User: A phenylalanine in a loop, wedged in sequence between a histidine and a serine, stands out at this site on an acyltransferase from Enterobacterales. The binder is a helical minibinder of 94 residues.

Target sequence: EFLPNTRISNSAVVFARERLDVEDHVFIGHFSVLDATYGLRIGEGCQIGFFTGVFTHSSHAAIRLYGREYVNVPHKQAYFTAPVEIGRYCFIGAHATLLPGTRLGKGSVVSAYSLVQG

Starting binder: GDEALQDLMYELFNLVEKMKKKGEKDADNKEIEKLIKKIAKQAIKDAKEDGEYEELKDYLKELSGSPKEEYSDEELEKLIQKQLRIFYQVLANI

Predicted complex (target, then binder):
């Protein structure tokens, strides 16, 4: 279970919960996806909005949003995998998407509908 | 209950992953749409049972940008469906 002052909404989906490290005083909104498959850390006091996605692995579609070199991979789907670290007291707006390898420093604010990598 | 809504959300995620792996982007929206409608209905039911209905309503009103003072359950379901369709597009492209 989670620490006493952390609340994860009942519609949130968690993958690989054993690799999810969530500190206390974290709130995670409804309909969100937390993919901890390759390691996910969420620091104390973070607020994560509704309909967010935090992904530690993704299909090539996400890579194509950011880089042209992937468009020429002909027939085998490439996985991009990396841990995600969310520092303490971050605010993540609704419909934000955090891609593998995202590292947010303490007190970061991610606007609603943002796509974040690196 | 909680298991039912969570199971439906897992089902949505898994269905999208299957479609992505087969390369069937948006090829069969009917199954996704049926699931989105089930999720919306269950979410309102759960929120009423859990005492979270007003919190859910306020958040959805904020996301919609509509200053409507009152929403029926059916209107709230449609708001949830709209937001899930936006989220589904993200899931399909990750």
């Amino acid at each position: 279970e989670f620490l006493p002052n952390t609340r994860i909404s009942n519609s949130a989906v968690v993958f690989a919960r054993e690799r999810l490290d969530v500190e206390d005083h974290v709130f995670i909104g409804h309909f969100s996806v937390l993919d901890a498959t390759y390691g996910l850390r969420i620091g104390e006091g973070c607020q994560i909005g509704f309909f967010t996605g935090v992904f530690t692995h993704s299909s090539h579609a996400a890579i194509r949003l950011y880089g042209r070199e992937y468009v020429n991979v002909p027939h085998k789907q490439a996985y991009f995998t990396a841990p995600v670290e969310i520092g303490r007291y971050c605010f993540i707006g609704a419909h934000a998407t955090l891609l593998p390898g995202t590292r947010l420093g303490k007190g970061s604010v991610v606007s609603a509908y943002s796509l974040v990598q690196g | 209950g909680d298991e039912a809504l969570q199971d439906l959300m897992y089902e949505l995620f898994n269905l999208v992953e299957k479609m992505k792996k087969k390369g069937e982007k948006d090829a069969d929206n009917k199954e996704i749409e049926k699931l989105i409608k089930k999720i919306a209905k269950q979410a309102i039911k759960d929120a009423k049972e859990d005492g979270e209905y007003e919190e859910l309503k306020d958040y959805l009103k904020e996301l919609s940008g509509s200053p409507k003072e009152e929403y029926s359950d059916e209107e709230l379901e449609k708001l949830i469906q709209k937001q899930l369709r936006i989220f589904y597009q993200v899931l399909a492209n990750i």

How do they fit together?

Model: The binder's four helices meet the target's strands and loops around that residue, Phe31, and its tail reaches the target's Ser59. Every structure and outcome here is a computed prediction, and none comes from an assay. Each mutant is compared with its parent, the best design so far.

User: What happens with Lys20 to Ser and Phe87 to Met?

Model: Predicted binding is weaker. In helix 4, the binder's Phe87 lies against the target's Val33, Phe51 and Thr52, whereas Met reaches only Phe51. Position 20, in helix 1, just grazes the target with either side chain. The substitutions come together, so neither can be singled out.

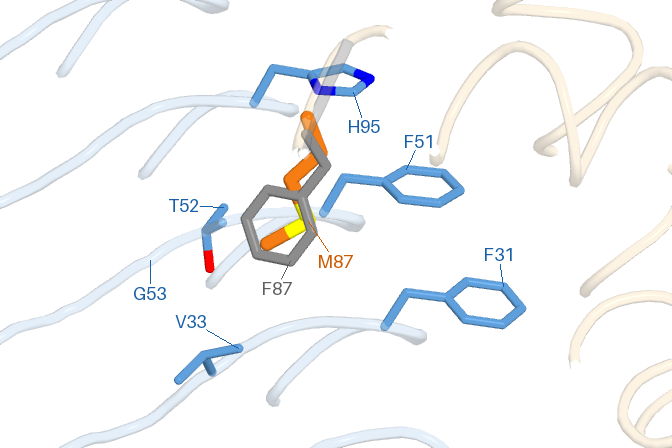
Phe87 to Met near the target's Val33, Phe51 and Thr52, with the old side chain gray, the new one orange and target residues blue. Here and below, any dashes link polar atoms that lie close in one sampled model; the discussion ignores those that don't recur across predictions.

User: And Ile94 to Asn, at the binder's C-terminus?

Model: Predicted affinity is far lower. Ile rests on the target's Phe55 and Ser58 while its backbone hydrogen-bonds to Ser59. Asn extends the backbone bonding to the target's Ser58 and His60 but gives up the packing. Those bonds apparently cannot make up for leaving the Phe55 ring uncovered.

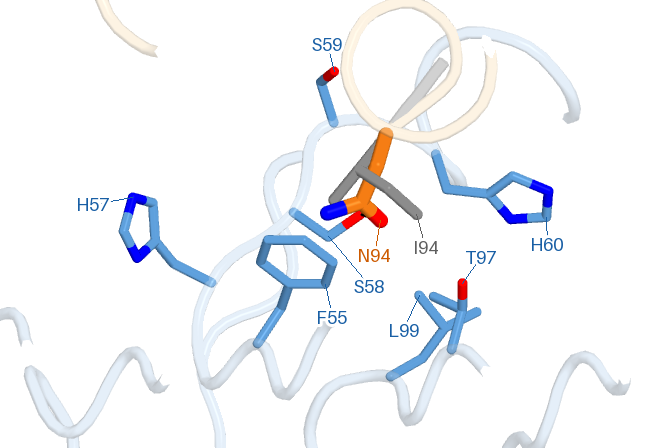
Ile94 to Asn beside the target's Phe55, Ser58, Ser59 and His60.

User: What about Tyr59 to Glu with Ile94 to Gln?

Model: The mutant ranks about level with the parent. Gln94 makes backbone bonds much as Asn does but still touches the target's Phe55, perhaps thanks to its extra methylene. In helix 3, Glu59 stays against the target's Phe50, losing the tyrosine's hydrogen bond to that backbone and its contact with Ala94.

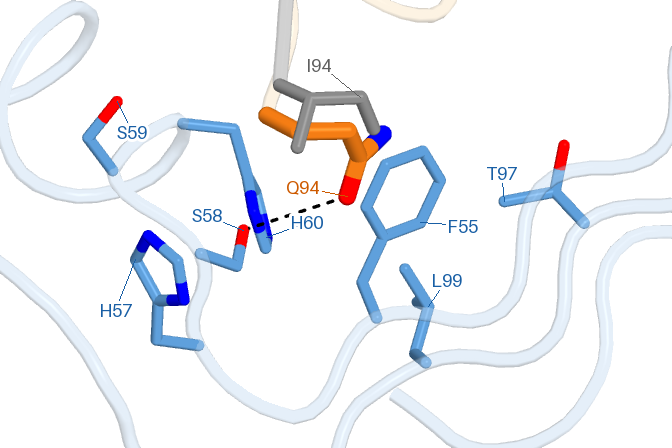
Ile94 to Gln with the target's Phe55, Ser58, Ser59 and His60.

User: How does Ile39 to Glu fare alongside Ile80 to Ala?

Model: The pair is computed to be unfavorable. Position 39, in helix 2, contacts the target's Phe31 before and after, while position 80, in helix 4, only brushes it. A carboxylate and a smaller side chain plausibly make poorer surroundings for an aromatic ring, though their effects cannot be separated.

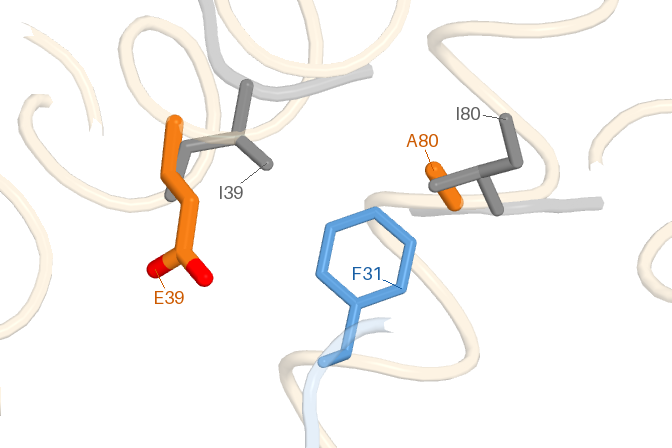
Ile39 to Glu and Ile80 to Ala around the target's Phe31.

User: What does Phe87 to Ala do alone?

Model: Predicted binding is essentially unchanged. Ala keeps the target's Phe51 and loses Val33 and Thr52, while the binder's Leu60 and Ile80 settle against the target's Phe51 and Phe31. The large ring seems dispensable, which raises suspicion about the Lys20 substitution that accompanies Met87.

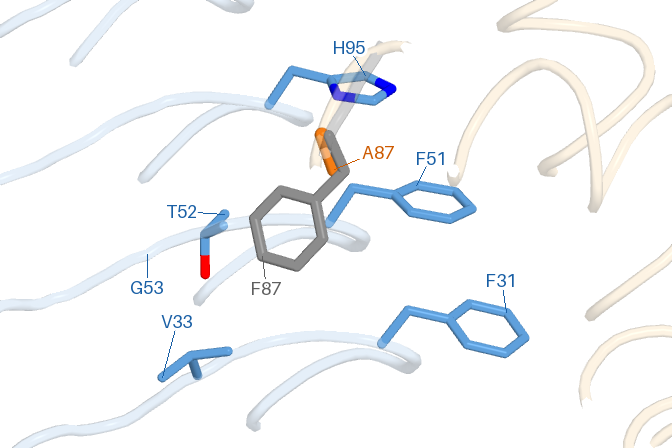
Phe87 to Ala facing the target's Val33, Phe51 and Thr52.

User: And Glu52 to Tyr, in helix 3?

Model: The score is about the same. Glu hydrogen-bonds to the target's His30, whereas Tyr leans on that ring and bonds to the target's Asn10. It looks like an even exchange.

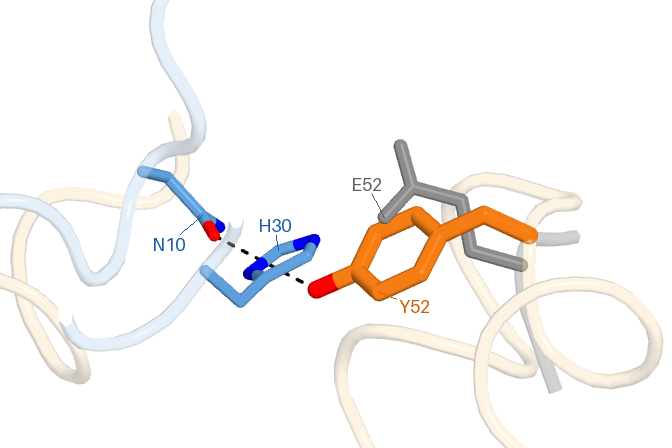
Glu52 to Tyr near the target's Asn10 and His30.

User: What comes of Asp2 to Glu with Lys25 to Gly?

Model: Predicted affinity hardly moves. Near the N-terminus, the longer Glu2 turns a glancing touch on the target's Asn10 into a steady one. Position 25, in helix 2, has no lasting target contact either way.

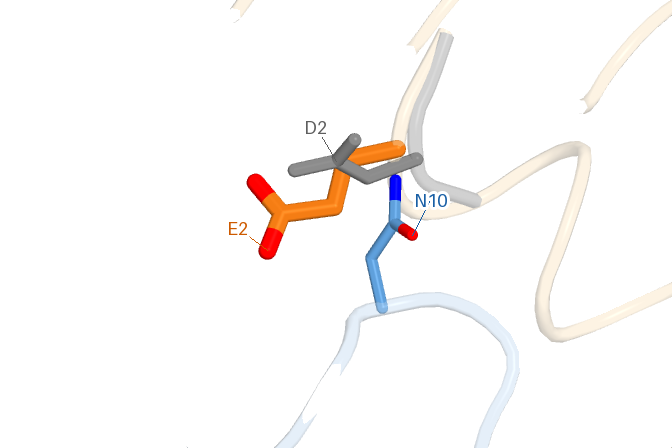
Asp2 to Glu next to the target's Asn10.

User: How about Lys20 to Pro?

Model: This mutant ranks worse. Lys only skims the target's Ser59, and Pro makes no steady contact. Farther away, the binder's Tyr59, Val90 and Ile94 lose interactions with the target's Phe50, Thr97 and Phe55, respectively. Proline lacks the amide hydrogen a helix needs, so it may disturb the fold, although that would not apply to Ser20.

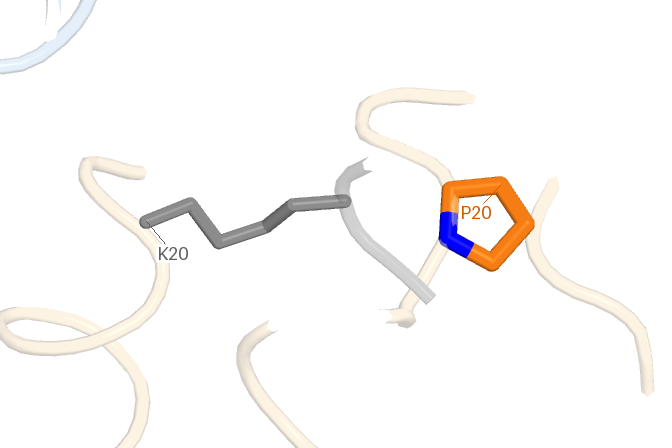
Lys20 to Pro, with the old binder laid onto the new pose and no target residue near enough to draw.

User: And Lys20 to Gln together with Leu63 to Met?

Model: It is inferior by the score. Gln20 grazes the target's Ser59 as Lys does, and Met63, in helix 3, keeps the leucine's contacts with the target's Phe51 and Ala94. The contacts do not explain the drop, but replacing Lys20 is a recurring feature of lower-ranked mutants.

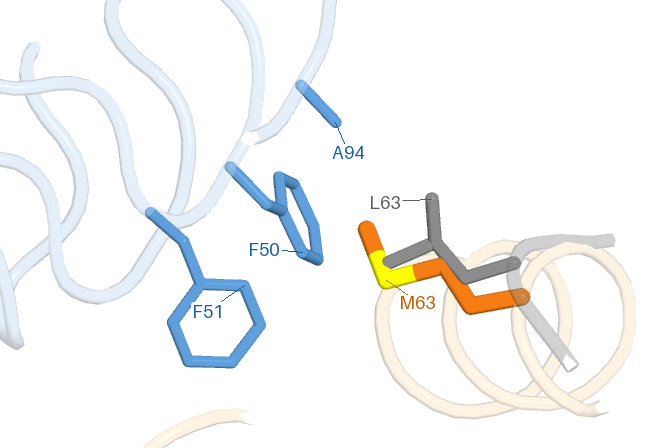
Leu63 to Met against the target's Phe50, Phe51 and Ala94.

User: What is the effect of Glu55 to Leu?

Model: The substitution is computed to be neutral. This helix 3 glutamate only just reaches the target's Arg7, and Leu finds no steady partner, so there is probably little to lose.

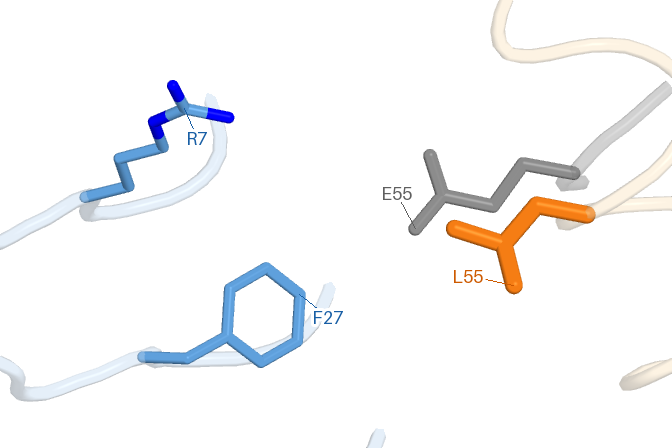
Glu55 to Leu near the target's Arg7 and Phe27.

User: What about Ile94 to Trp?

Model: Predicted binding is weaker. Trp retains the target's Phe55 and the backbone bonds to Ser59, trades Ser58 for Asp35 and His57, and hydrogen-bonds to the His57 backbone. A wider reach does not help here, possibly because the rigid indole fits less well than a smaller side chain.

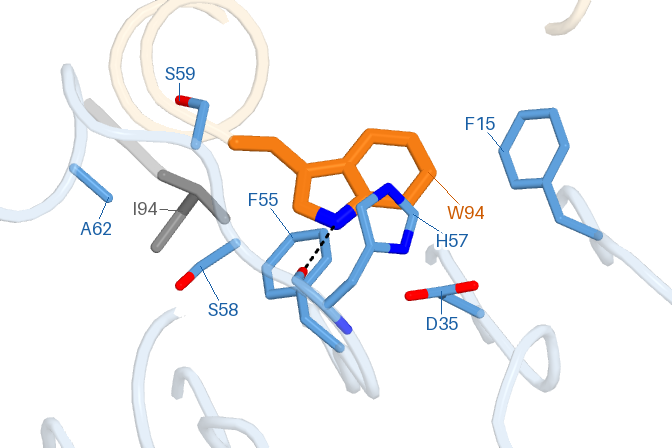
Ile94 to Trp among the target's Asp35, Phe55, His57 and Ser59.

User: And Met9 to Phe, in helix 1?

Model: The change is computed to be unfavorable. Met spans the target's Ser11, Val13 and Phe31, and Phe keeps only the latter two. The binder's Ile39 also leaves Phe31, and its Tyr59 loses a hydrogen bond, suggesting that the stiff ring displaces neighbors a flexible methionine accommodates.

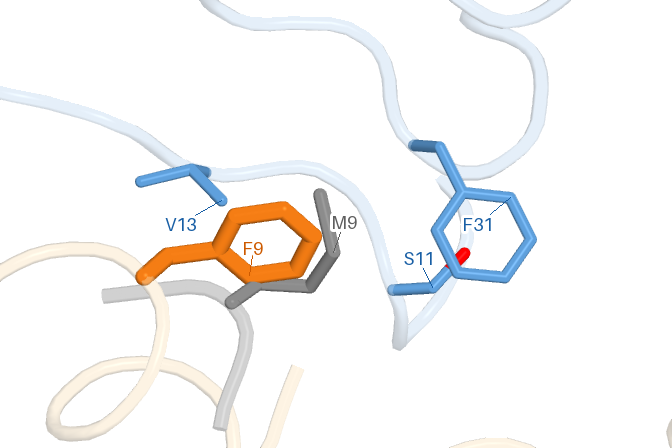
Met9 to Phe beside the target's Ser11, Val13 and Phe31.

User: How does Leu5 to Ser do with Leu91 to Ile?

Model: Predicted binding is stronger, and this mutant becomes the parent. Both direct contacts loosen: position 5, in helix 1, on the target's Ser11, and position 91, in helix 4, on its Phe55. Meanwhile the binder's Tyr10, Asp50 and Glu55 gain contacts with the target's Val14, Asn10 and Phe27, respectively. Serine may suit that polar loop better than leucine, but neither substitution is isolated, and the Asp50 bond also appears in lower-ranked mutants.

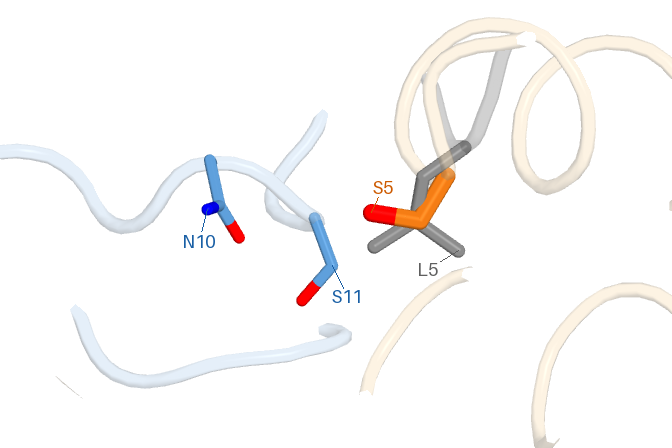
Leu5 to Ser near the target's Asn10 and Ser11.

User: What about Tyr59 to Lys with Leu60 to Ala?

Model: It ranks about the same as the new parent. Lys59 still lies on the target's Phe50 but drops the backbone hydrogen bond and the contact with the target's Ala94. Ala60 no longer reaches the target's Phe51. This stretch of helix 3 appears tolerant.

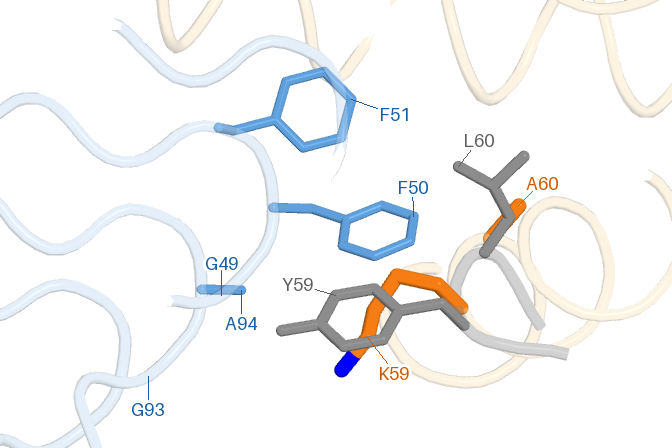
Tyr59 to Lys and Leu60 to Ala by the target's Phe50, Phe51 and Ala94.

User: And Leu56 to Ile?

Model: Predicted affinity is higher, so Ile56 is carried forward with Ser5 and Ile91. Both isomers sit in helix 3 against the target's His30 and Phe50, while the binder's Glu55 now leaves the target's Phe27. Branching nearer the backbone may fit these rings better, though the contacts alone do not show why.

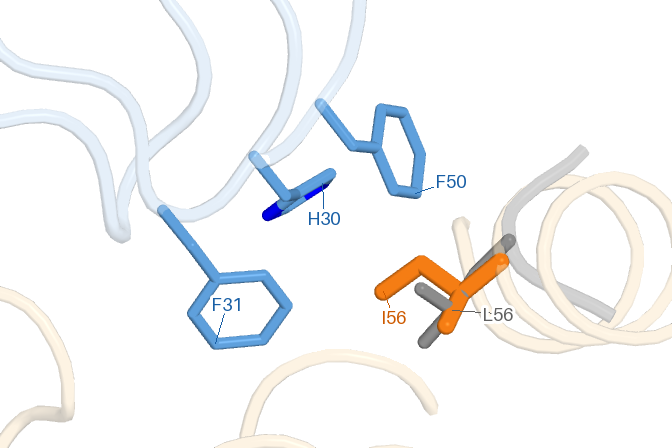
Leu56 to Ile next to the target's His30, Phe31 and Phe50.

User: What happens with Glu55 to Arg and Leu63 to Met?

Model: Predicted binding stays about level. In this parent, Glu55 forms a salt bridge with the target's Arg7. Arg puts a like charge there but also rests on the target's Phe27, which may compensate. Met63 again keeps the target's Phe51 and Ala94, and its tolerance here hints that Gln20 is the liability in the earlier pairing.

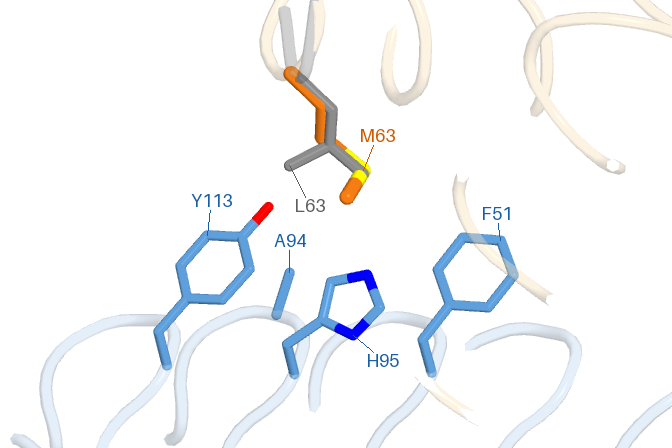
Leu63 to Met with the target's Phe51, Ala94, His95 and Tyr113.

User: And Gln6 to Lys, in helix 1?

Model: The ranking barely changes. Gln hydrogen-bonds to the backbone of the target's Ala12, whereas Lys lies along the target's Asn10. That bond seems replaceable.

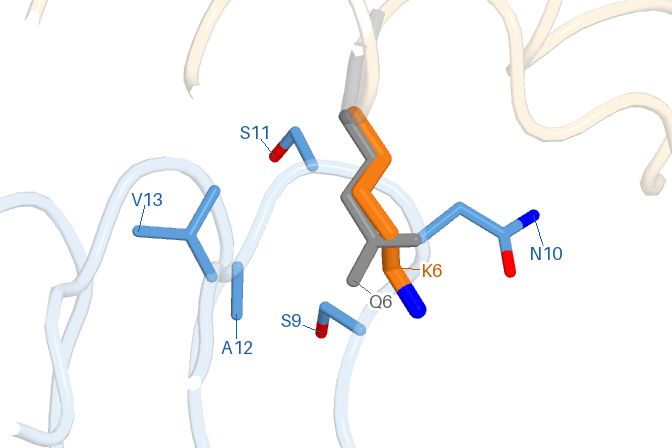
Gln6 to Lys near the target's Asn10, Ser11 and Ala12.

User: What does Leu84 to Arg do?

Model: The mutant is far inferior by the score. From helix 4, Leu touches both Phe31 and Phe51 of the target. Arg stays on Phe31 and hydrogen-bonds to its backbone, but loses Phe51. The binder shifts, with its Met9 leaving Phe31 and its Tyr10 losing packing on the target's Val13 and Val14. A charged group probably cannot be accommodated in this hydrophobic center.

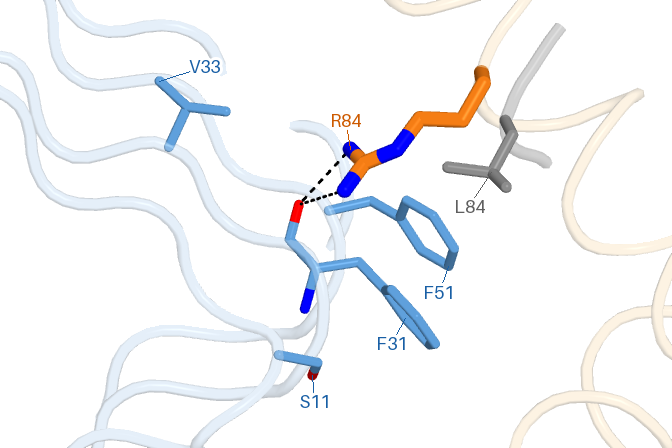
Leu84 to Arg amid the target's Phe31, Val33 and Phe51.

User: And Gln6 to Lys combined with Ile94 to Asn?

Model: Predicted affinity is lower. Lys6 again swaps the target's Ala12 for Asn10. Asn94 only brushes the target's Ser58, giving up the isoleucine's packing on Phe55, Ser58 and Thr97 and its backbone bonds to Ser59. Since Lys6 alone is neutral on this parent, Asn94 is the likely cause.

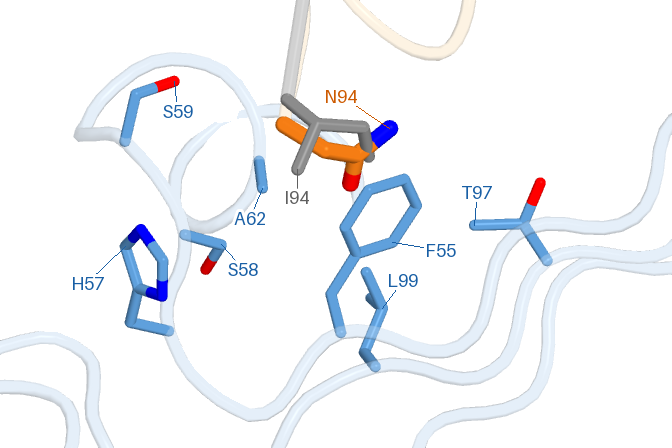
Ile94 to Asn near the target's Phe55, Ser58, Ser59 and Thr97.

User: Which design is best overall, and what does this target want?

Model: The best carries Leu5 to Ser, Leu56 to Ile and Leu91 to Ile. It ranks far better than the start, with a confidently predicted interface.

Final binder: GDEASQDLMYELFNLVEKMKKKGEKDADNKEIEKLIKKIAKQAIKDAKEDGEYEEIKDYLKELSGSPKEEYSDEELEKLIQKQLRIFYQVIANI

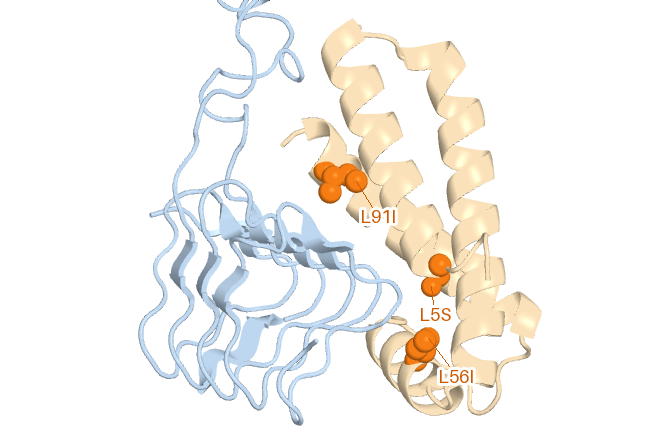
The whole final complex, with the target pale blue, the binder pale orange and the side chains that differ from the start as orange spheres.

The predictions favor aliphatic side chains around the target's aromatic rings. The binder's Leu84 bridges the target's Phe31 and Phe51, with Met9, Ile39 and Ile80 also surrounding Phe31, and Ile outranks Leu at position 56 against the target's His30 and Phe50. Binder position 94 favors a medium-sized side chain that reaches the target's Phe55 while its backbone bonds to Ser59. The binder's Tyr10 and Phe13 cover the target's strand around Phe15, though neither is varied.

The predictions also favor Ser5 and Ile91 as a pair, and keeping Lys20 despite its slight contact. Binder positions 6, 52, 55, 59 and 87 tolerate quite different side chains, at least in the combinations tried. The things to avoid are Arg at 84, Asn or Trp at 94, Phe at 9, Pro at 20, and Glu39 together with Ala80. Extra hydrogen bonds are not predicted to repay lost packing on the target's Phe51 or Phe55 in the Arg84 and Asn94 mutants.